The target was molybdopterin-guanine dinucleotide biosynthesis protein B from Prevotella intermedia.

Target sequence: MEDKKKMKVIVLKGRDNSGKTTTLKKVYELLKAACEEPETDYKVELEGNDDFRDVINFAGKRIGIVTQGDYGDEIEKDYKGVIPSELEKRPALSVRDHLKILKKKKCDIAICACTTEKKIEKTIKRHYPKNTFIDKEVKSLQEIENTQKAMEIIQILKLWLLNATK

Starting minibinder sequence: MDEEEEEEIEELLEELNELLKEFYERAEETPGNKAGEIKLRWFEEAFKEIIKAPDIEDFIERLKYLIEILRDLLDLDEEARRRRGRRR

A model of the two together, with the target as the first chain:
């Protein structure tokens, strides 16, 4: 299977309270502000009120973003046998389930978060061969780290968008 | 995009990220610095222009431009810091 036919994934990996949600919110707002005619899918608010999932249409590509990354495989096990449309209604899902939803929504690129568990990283790499992981650490100057990582994500995203145009 | 372009972009992105880190760290060290706040917002707005680049050539040019501006701003800030710490 050719890589260009599979959803590409950018993953912000970090411990709880490393600022993953805040960083991805900054990515989301920067991307929306850069669009000439911003068009989103219906934004889905997730448990905790700080997290969401959305799809942005930009330059003919569908870009999925989900900020919820603290829920591991345990939630997925609880939802085994649930059909994908019912998964979309759940307020808390594993990163793996979020990516399944974004893939079903025909996203070309997904931006998500995860914890530092090795099993989660392994699972994402197995299912999404075109991926990159960006490490996020807990820092005393957290806003600086958040901003720099948001910029890194957007740089990678832009490079992939330009490559995908051919 | 060929391997030489890919290598050039990777080098530019690495340099840009190092300069941005230094720029933000300096801005955080001087809270309430009005000029620093304006420079930060200017770079955030200019960074949005990177995502608007229509092709690889334009993307490279915008990266180079941002790097040049960041270097100039960091040089000016370093000179100003030396003048504040020294009397001549």
């Amino acid at each position: 299977m050719e890589d260009k036919k599979k959803m590409k994934v950018i993953v912000l990996k970090g411990r709880d309270n490393s600022g993953k949600t805040t960083t991805l919110k900054k990515v989301y707002e920067l991307l929306k502000a850069a669009c000439e005619e911003p068009e989103t899918d219906y934004k889905v608010e997730l448990e905790g009120n700080d997290d969401f999932r959305d799809v942005i249409n930009f330059a003919g590509k569908r870009i999925g973003i989900v900020t919820q990354g603290d829920y591991g495989d345990e939630i997925e096990k609880d939802y085994k046998g649930v059909i994908p449309s019912e998964l979309e209604k759940r307020p808390a899902l594993s990163v793996r389930d979020h990516l399944k939803i974004l893939k079903k929504k025909k996203c070309d690129i997904a931006i998500c978060a995860c914890t530092t568990e090795k099993k989660i990283e392994k699972t994402i790499k197995r299912h999404y061969p075109k991926n990159t992981f960006i490490d996020k650490e807990v820092k005393s100057l957290q806003e600086i780290e958040n901003t720099q990582k948001a910029m890194e994500i957007i740089q990678i995203l832009k490079l992939w968008l330009l490559n995908a145009t051919k | 995009m060929d391997e030489e372009e890919e290598e050039e972009i990777e080098e530019l992105l690495e340099e840009l990220n190092e300069l941005l880190k230094e720029f933000y760290e300096r801005a955080e060290e001087t809270p309430g610095n009005k000029a620093g706040e304006i420079k930060l917002r200017w770079f955030e707005e200019a960074f949005k222009e990177i995502i608007k680049a229509p092709d690889i050539e334009d993307f490279i040019e915008r990266l180079k431009y941002l790097i040049e501006i960041l270097r100039d701003l960091l040089d000016l800030d370093e000179e100003a810091r030396r003048r504040r710490g020294r009397r001549r």

All complexes were modelled, and the binding outcomes drawn from them are predictions rather than measurements.

Predicted affinity after replacing E with F at binder position 25 stood about level with that of the starting design, which remained the reference. In helix 1, E25 had rested against target I144. The phenylalanine found no lasting partner, and binder L20 lost contact with target M151.

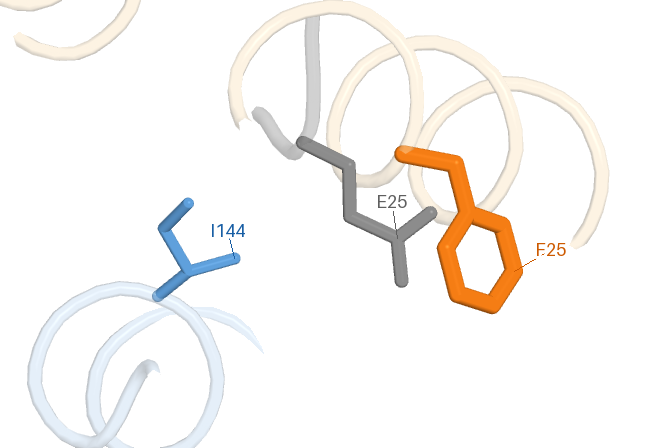
E to F at position 25 near target I144, with the old side chain gray, the new one orange and target residues blue. In every panel, a dashed line is a polar contact in that particular model; some don't hold up in repeat predictions, and the text doesn't count them.

The variant with L to E at position 16 was predicted to roughly keep the affinity of the reference, and was not adopted. Where the helix 1 leucine had grazed target Q155, glutamate formed a hydrogen bond. Binder N17 lost its own bond to Q155, so the two changes may have cancelled.

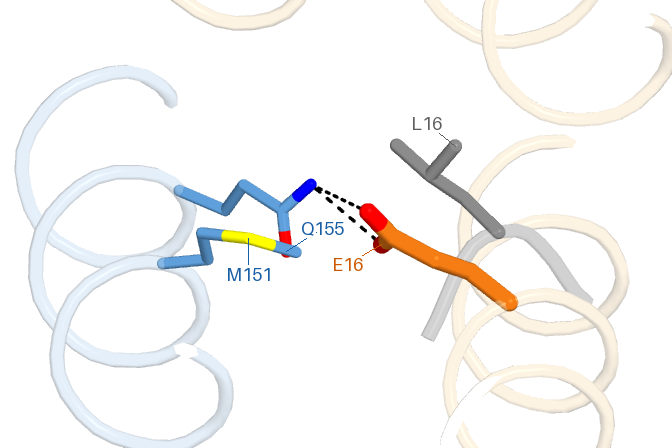
L to E at position 16, with target M151 and Q155.

When N to E at position 17 and Y to E at position 24 were introduced together, predicted binding was greatly weakened. In helix 1, N17 had hydrogen-bonded to target Q155, and Y24 had lain against target I144 and T147. The variant could not be placed reliably, and neither replacement could be blamed alone.

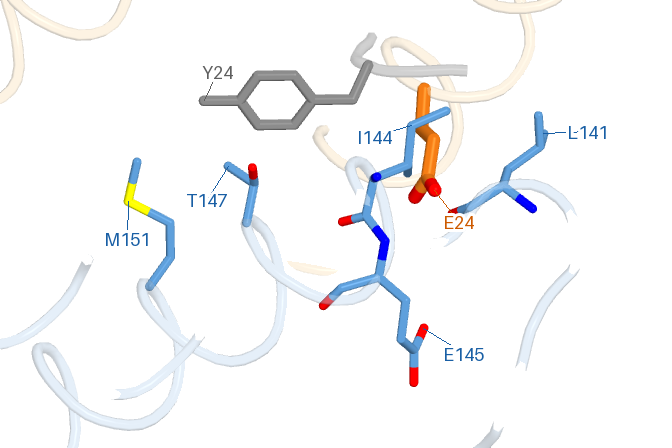
Y to E at position 24, laid onto the earlier pose, with target L141, I144, E145, T147 and M151.

Replacing I with L at position 51 was predicted to favor complex formation, and this variant became the reference. The helix 2 residue kept its contacts with target A34, F58 and I154 and its backbone hydrogen bond to K158, while also reaching target L30 and L31. Leucine branches farther from the backbone, which may have suited this hydrophobic patch better.

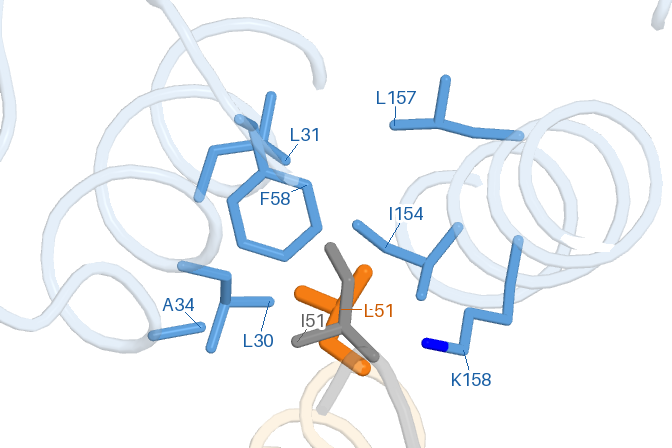
I to L at position 51, among target L30, L31, A34, F58, I154 and K158.

For the variant with F to R at position 47, computed affinity declined sharply. The helix 2 ring had lain against target M151 and Q155, whereas arginine gave no dependable binding arrangement. A charged group was probably a poor substitute for a nonpolar face beside methionine.

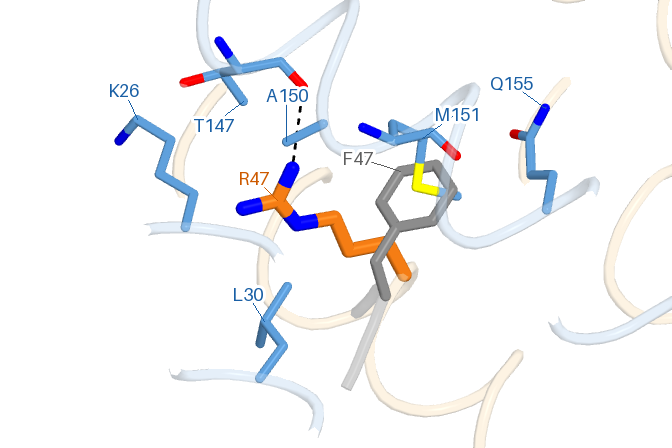
F to R at position 47, with target L30, T147, A150, M151 and Q155.

Predicted affinity after replacing L with D at position 51 stood far below that of the reference. Leucine had nestled among target L30, L31, A34, F58 and I154, and with aspartate no trustworthy complex emerged. Burying a short, charged side chain among these nonpolar residues would plausibly be costly.

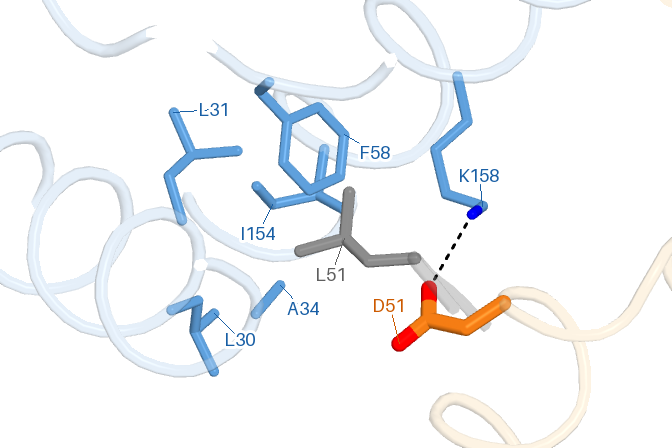
L to D at position 51, with target L30, L31, A34, F58 and I154.

The variant combining Y to E at position 24 with F to A at position 59 was expected to lose much of its affinity. In the reference, Y24 touched target K139, L141, I144 and E145, while F59 in helix 3 met target K158 and L162. Removing both rings left the binder's placement uncertain, and their separate contributions unresolved.

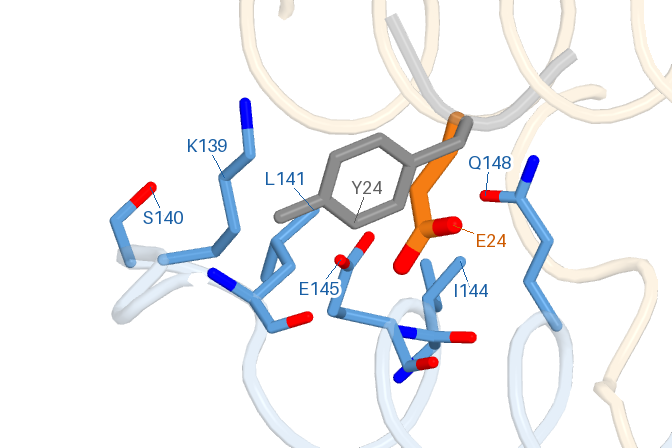
Y to E at position 24, overlaid on the earlier pose, with target K139, L141, I144 and E145.

When P to I at position 54 was introduced, predicted binding improved, and the replacement joined L51 in the reference. The loop proline had made no persistent contact, and isoleucine only brushed target L162, while binder L51 lost target L31. These contacts hardly explained the gain, although releasing proline's backbone constraint may have mattered.

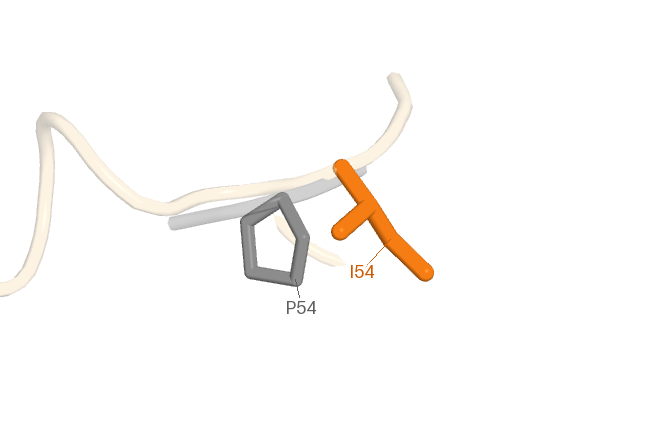
P to I at position 54, with no target residue close enough to be drawn.

Replacing Y with E at position 24, this time alone, was predicted to disfavor complex formation. Tyrosine had covered target I144, T147 and Q148, but glutamate kept only I144. Binder L40 and F43 picked up target T147, apparently without making up for the broad aromatic surface.

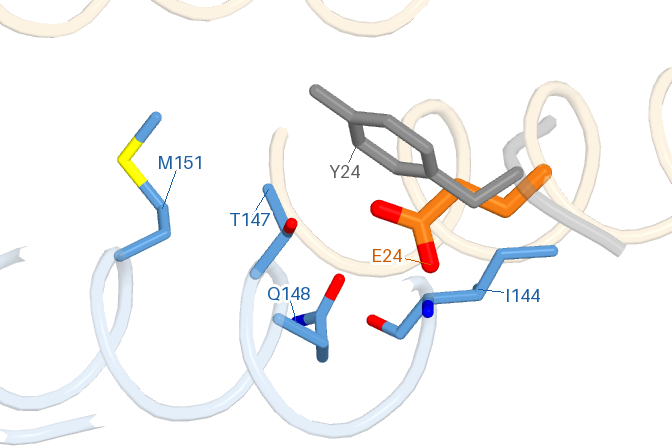
Y to E at position 24, with target I144, T147, Q148 and M151.

For the variant with L to F at position 13, modelled affinity fell steeply. Both side chains met target Q155 from helix 1, but with phenylalanine the hydrogen bond from binder N17 to that glutamine disappeared. The larger ring may have disturbed this polar pairing one helical turn away.

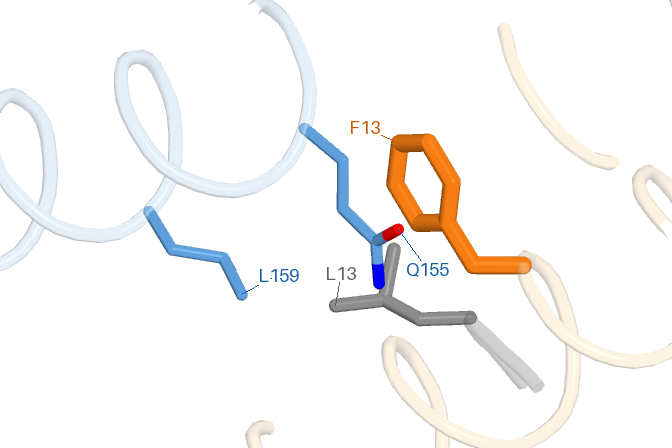
L to F at position 13, with target Q155 and L159.

Computed affinity after replacing K with R at position 21 stood below that of the reference. Either helix 1 side chain only skimmed target Q148, so the local contacts offered no explanation. Elsewhere, binder L20 lost target M151, while binder M1 and I50 gained target N163 and K158, respectively.

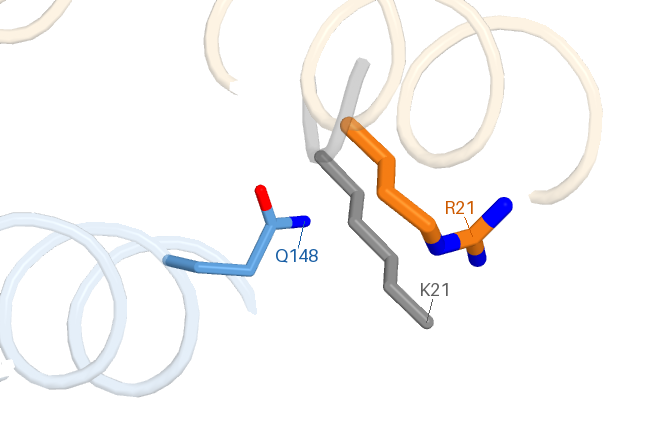
K to R at position 21, beside target Q148.

The variant with L to E at position 51 was predicted to suffer a large loss of affinity. Leucine had contacted target A34, F58 and I154, whereas the glutamate variant had no well-defined placement. Since the longer acid fared as poorly as aspartate, charge in a hydrophobic site seemed a likelier cause than reach.

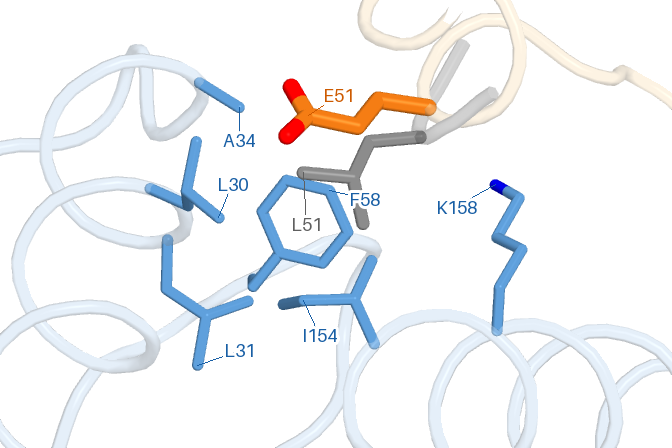
L to E at position 51, laid onto the earlier pose, with target L30, L31, A34, F58 and I154.

When K to R at position 21 and K to I at position 48 were introduced together, modelled binding was much weaker. In helix 2, isoleucine added target A33 and A34 to lysine's contact with L30, and binder E44 gained a salt bridge to target K26. However, position 21, formerly at the edge of target Q148, now placed its positive charge near target K139, and binder L51 lost target F58. Repulsion and poorer seating of L51 may have outweighed the gains, though the effect of I48 was not isolated.

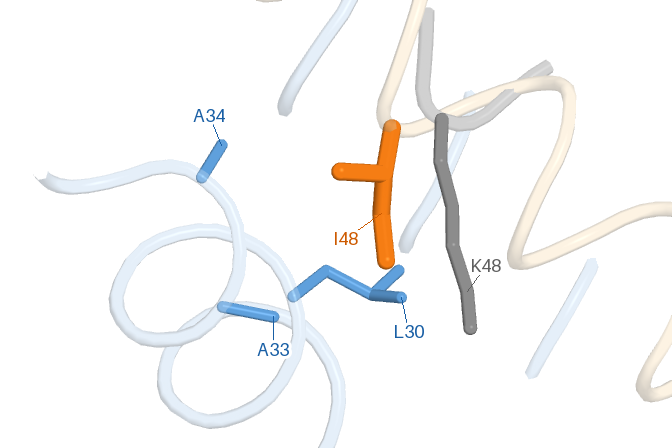
K to I at position 48, with target L30, A33 and A34.

Replacing N with L at position 17 was predicted to strongly disfavor complex formation. Unable to make asparagine's hydrogen bond to target Q155, leucine settled against target Q148 and M151. Nonpolar contact apparently could not stand in for the polar pairing.

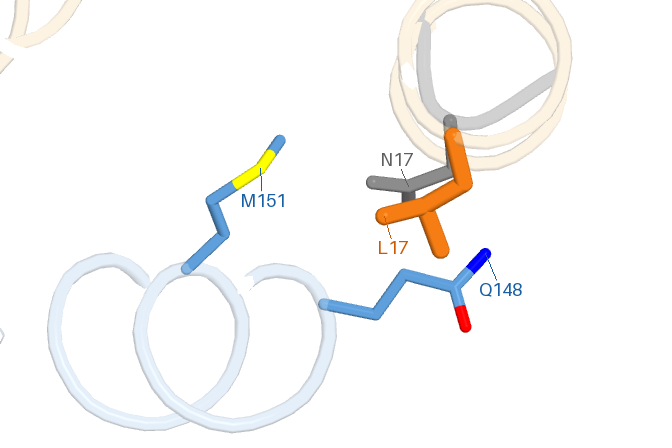
N to L at position 17, with the old binder laid onto the new pose, near target Q148 and M151.

For the variant with N to Q at position 17, predicted affinity declined severely. Glutamine hydrogen-bonded to target Q148 instead of Q155 and touched target E152. It carries the same amide one methylene farther out, which suggested that side-chain length and the particular partner mattered.

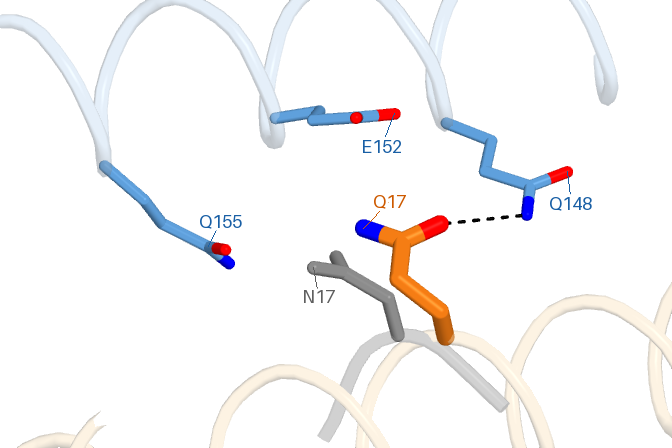
N to Q at position 17, with target Q148, E152 and Q155.

Predicted affinity after I to V at position 9 and I to T at position 54 stood above that of the reference, and both were carried forward. Like the isoleucines before them, V9 in helix 1 rested on target L159 and T54 in the loop grazed target L162. Farther away, binder Y24 gained contact with target K139 and hydrogen bonds to the side chain and backbone of target S140, while binder L20, F47 and K48 lost some packing. The new bonds may have helped, but neither replacement could be credited alone.

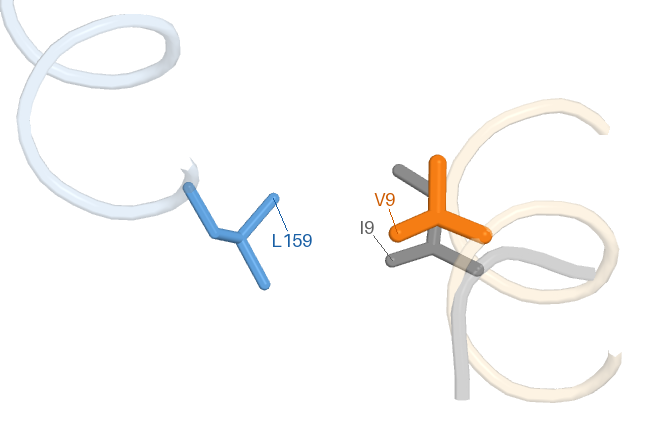
I to V at position 9, beside target L159.

The variant with N to L at position 17 and E to G at position 57 was expected to bind far more weakly. N17 had bonded to target Q155, E57 had no stable target partner, and the new complex could not be modelled with confidence. The result agreed with that of L17 alone, though glycine might also have loosened helix 3.

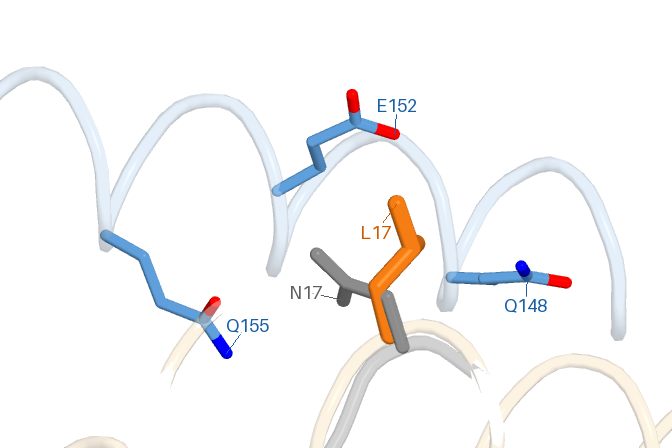
N to L at position 17, with target Q148, E152 and Q155.

When L to I at position 16 was introduced, computed binding was greatly weakened. Both residues made only glancing contact with target Q155, and binder L20 gained a backbone hydrogen bond to target Q148, so the contacts did not explain the decline. Isoleucine's branching near the backbone may have suited helix 1 less well.

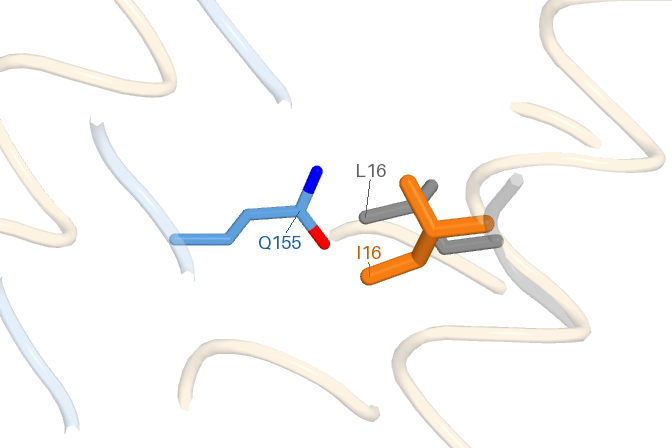
L to I at position 16, beside target Q155.

The best design overall carried I to V at position 9, I to L at position 51 and P to T at position 54. It was predicted to bind far better than the starting design, with a confidently modelled interface.

Final sequence: MDEEEEEEVEELLEELNELLKEFYERAEETPGNKAGEIKLRWFEEAFKEILKATDIEDFIERLKYLIEILRDLLDLDEEARRRRGRRR

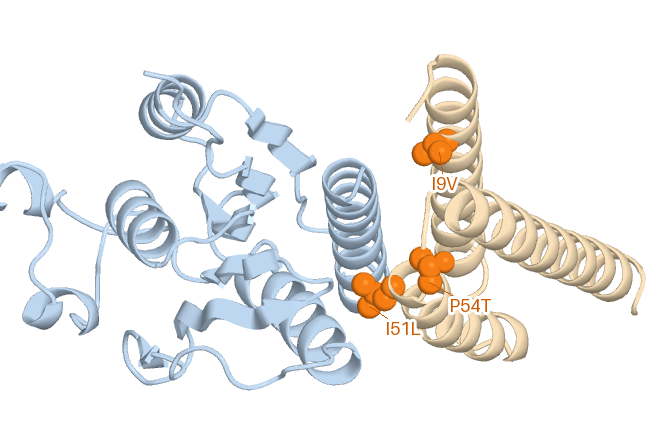
The whole final complex, with the target pale blue, the binder pale orange and the side chains that differ from the start as orange spheres.

Taken together, the predictions favored a hydrophobic centre on binder helix 2: leucine at position 51 against target L30, A34, F58 and I154, and phenylalanine at position 47 against target M151 and its neighbours. On helix 1, they favored asparagine at position 17 to hydrogen-bond with target Q155, leucine at position 13 beside it, and tyrosine at position 24 to cover target I144 and bond to the loop at S140. Binder F43 and I50 extended the centre, V9, I56 and F59 covered the patch around target L159 and L162, and the backbone at positions 51 and 53 engaged target K158, although these contributions were not tested separately. Loop position 54 did better with isoleucine than proline, and better again with threonine when V9 accompanied it.

The predictions disfavored acids at positions 24 and 51, arginine at 21 and 47, and an aromatic ring at 13. They also argued against leucine or glutamine at position 17 and isoleucine at 16, so even conservative replacements near target Q155 called for caution.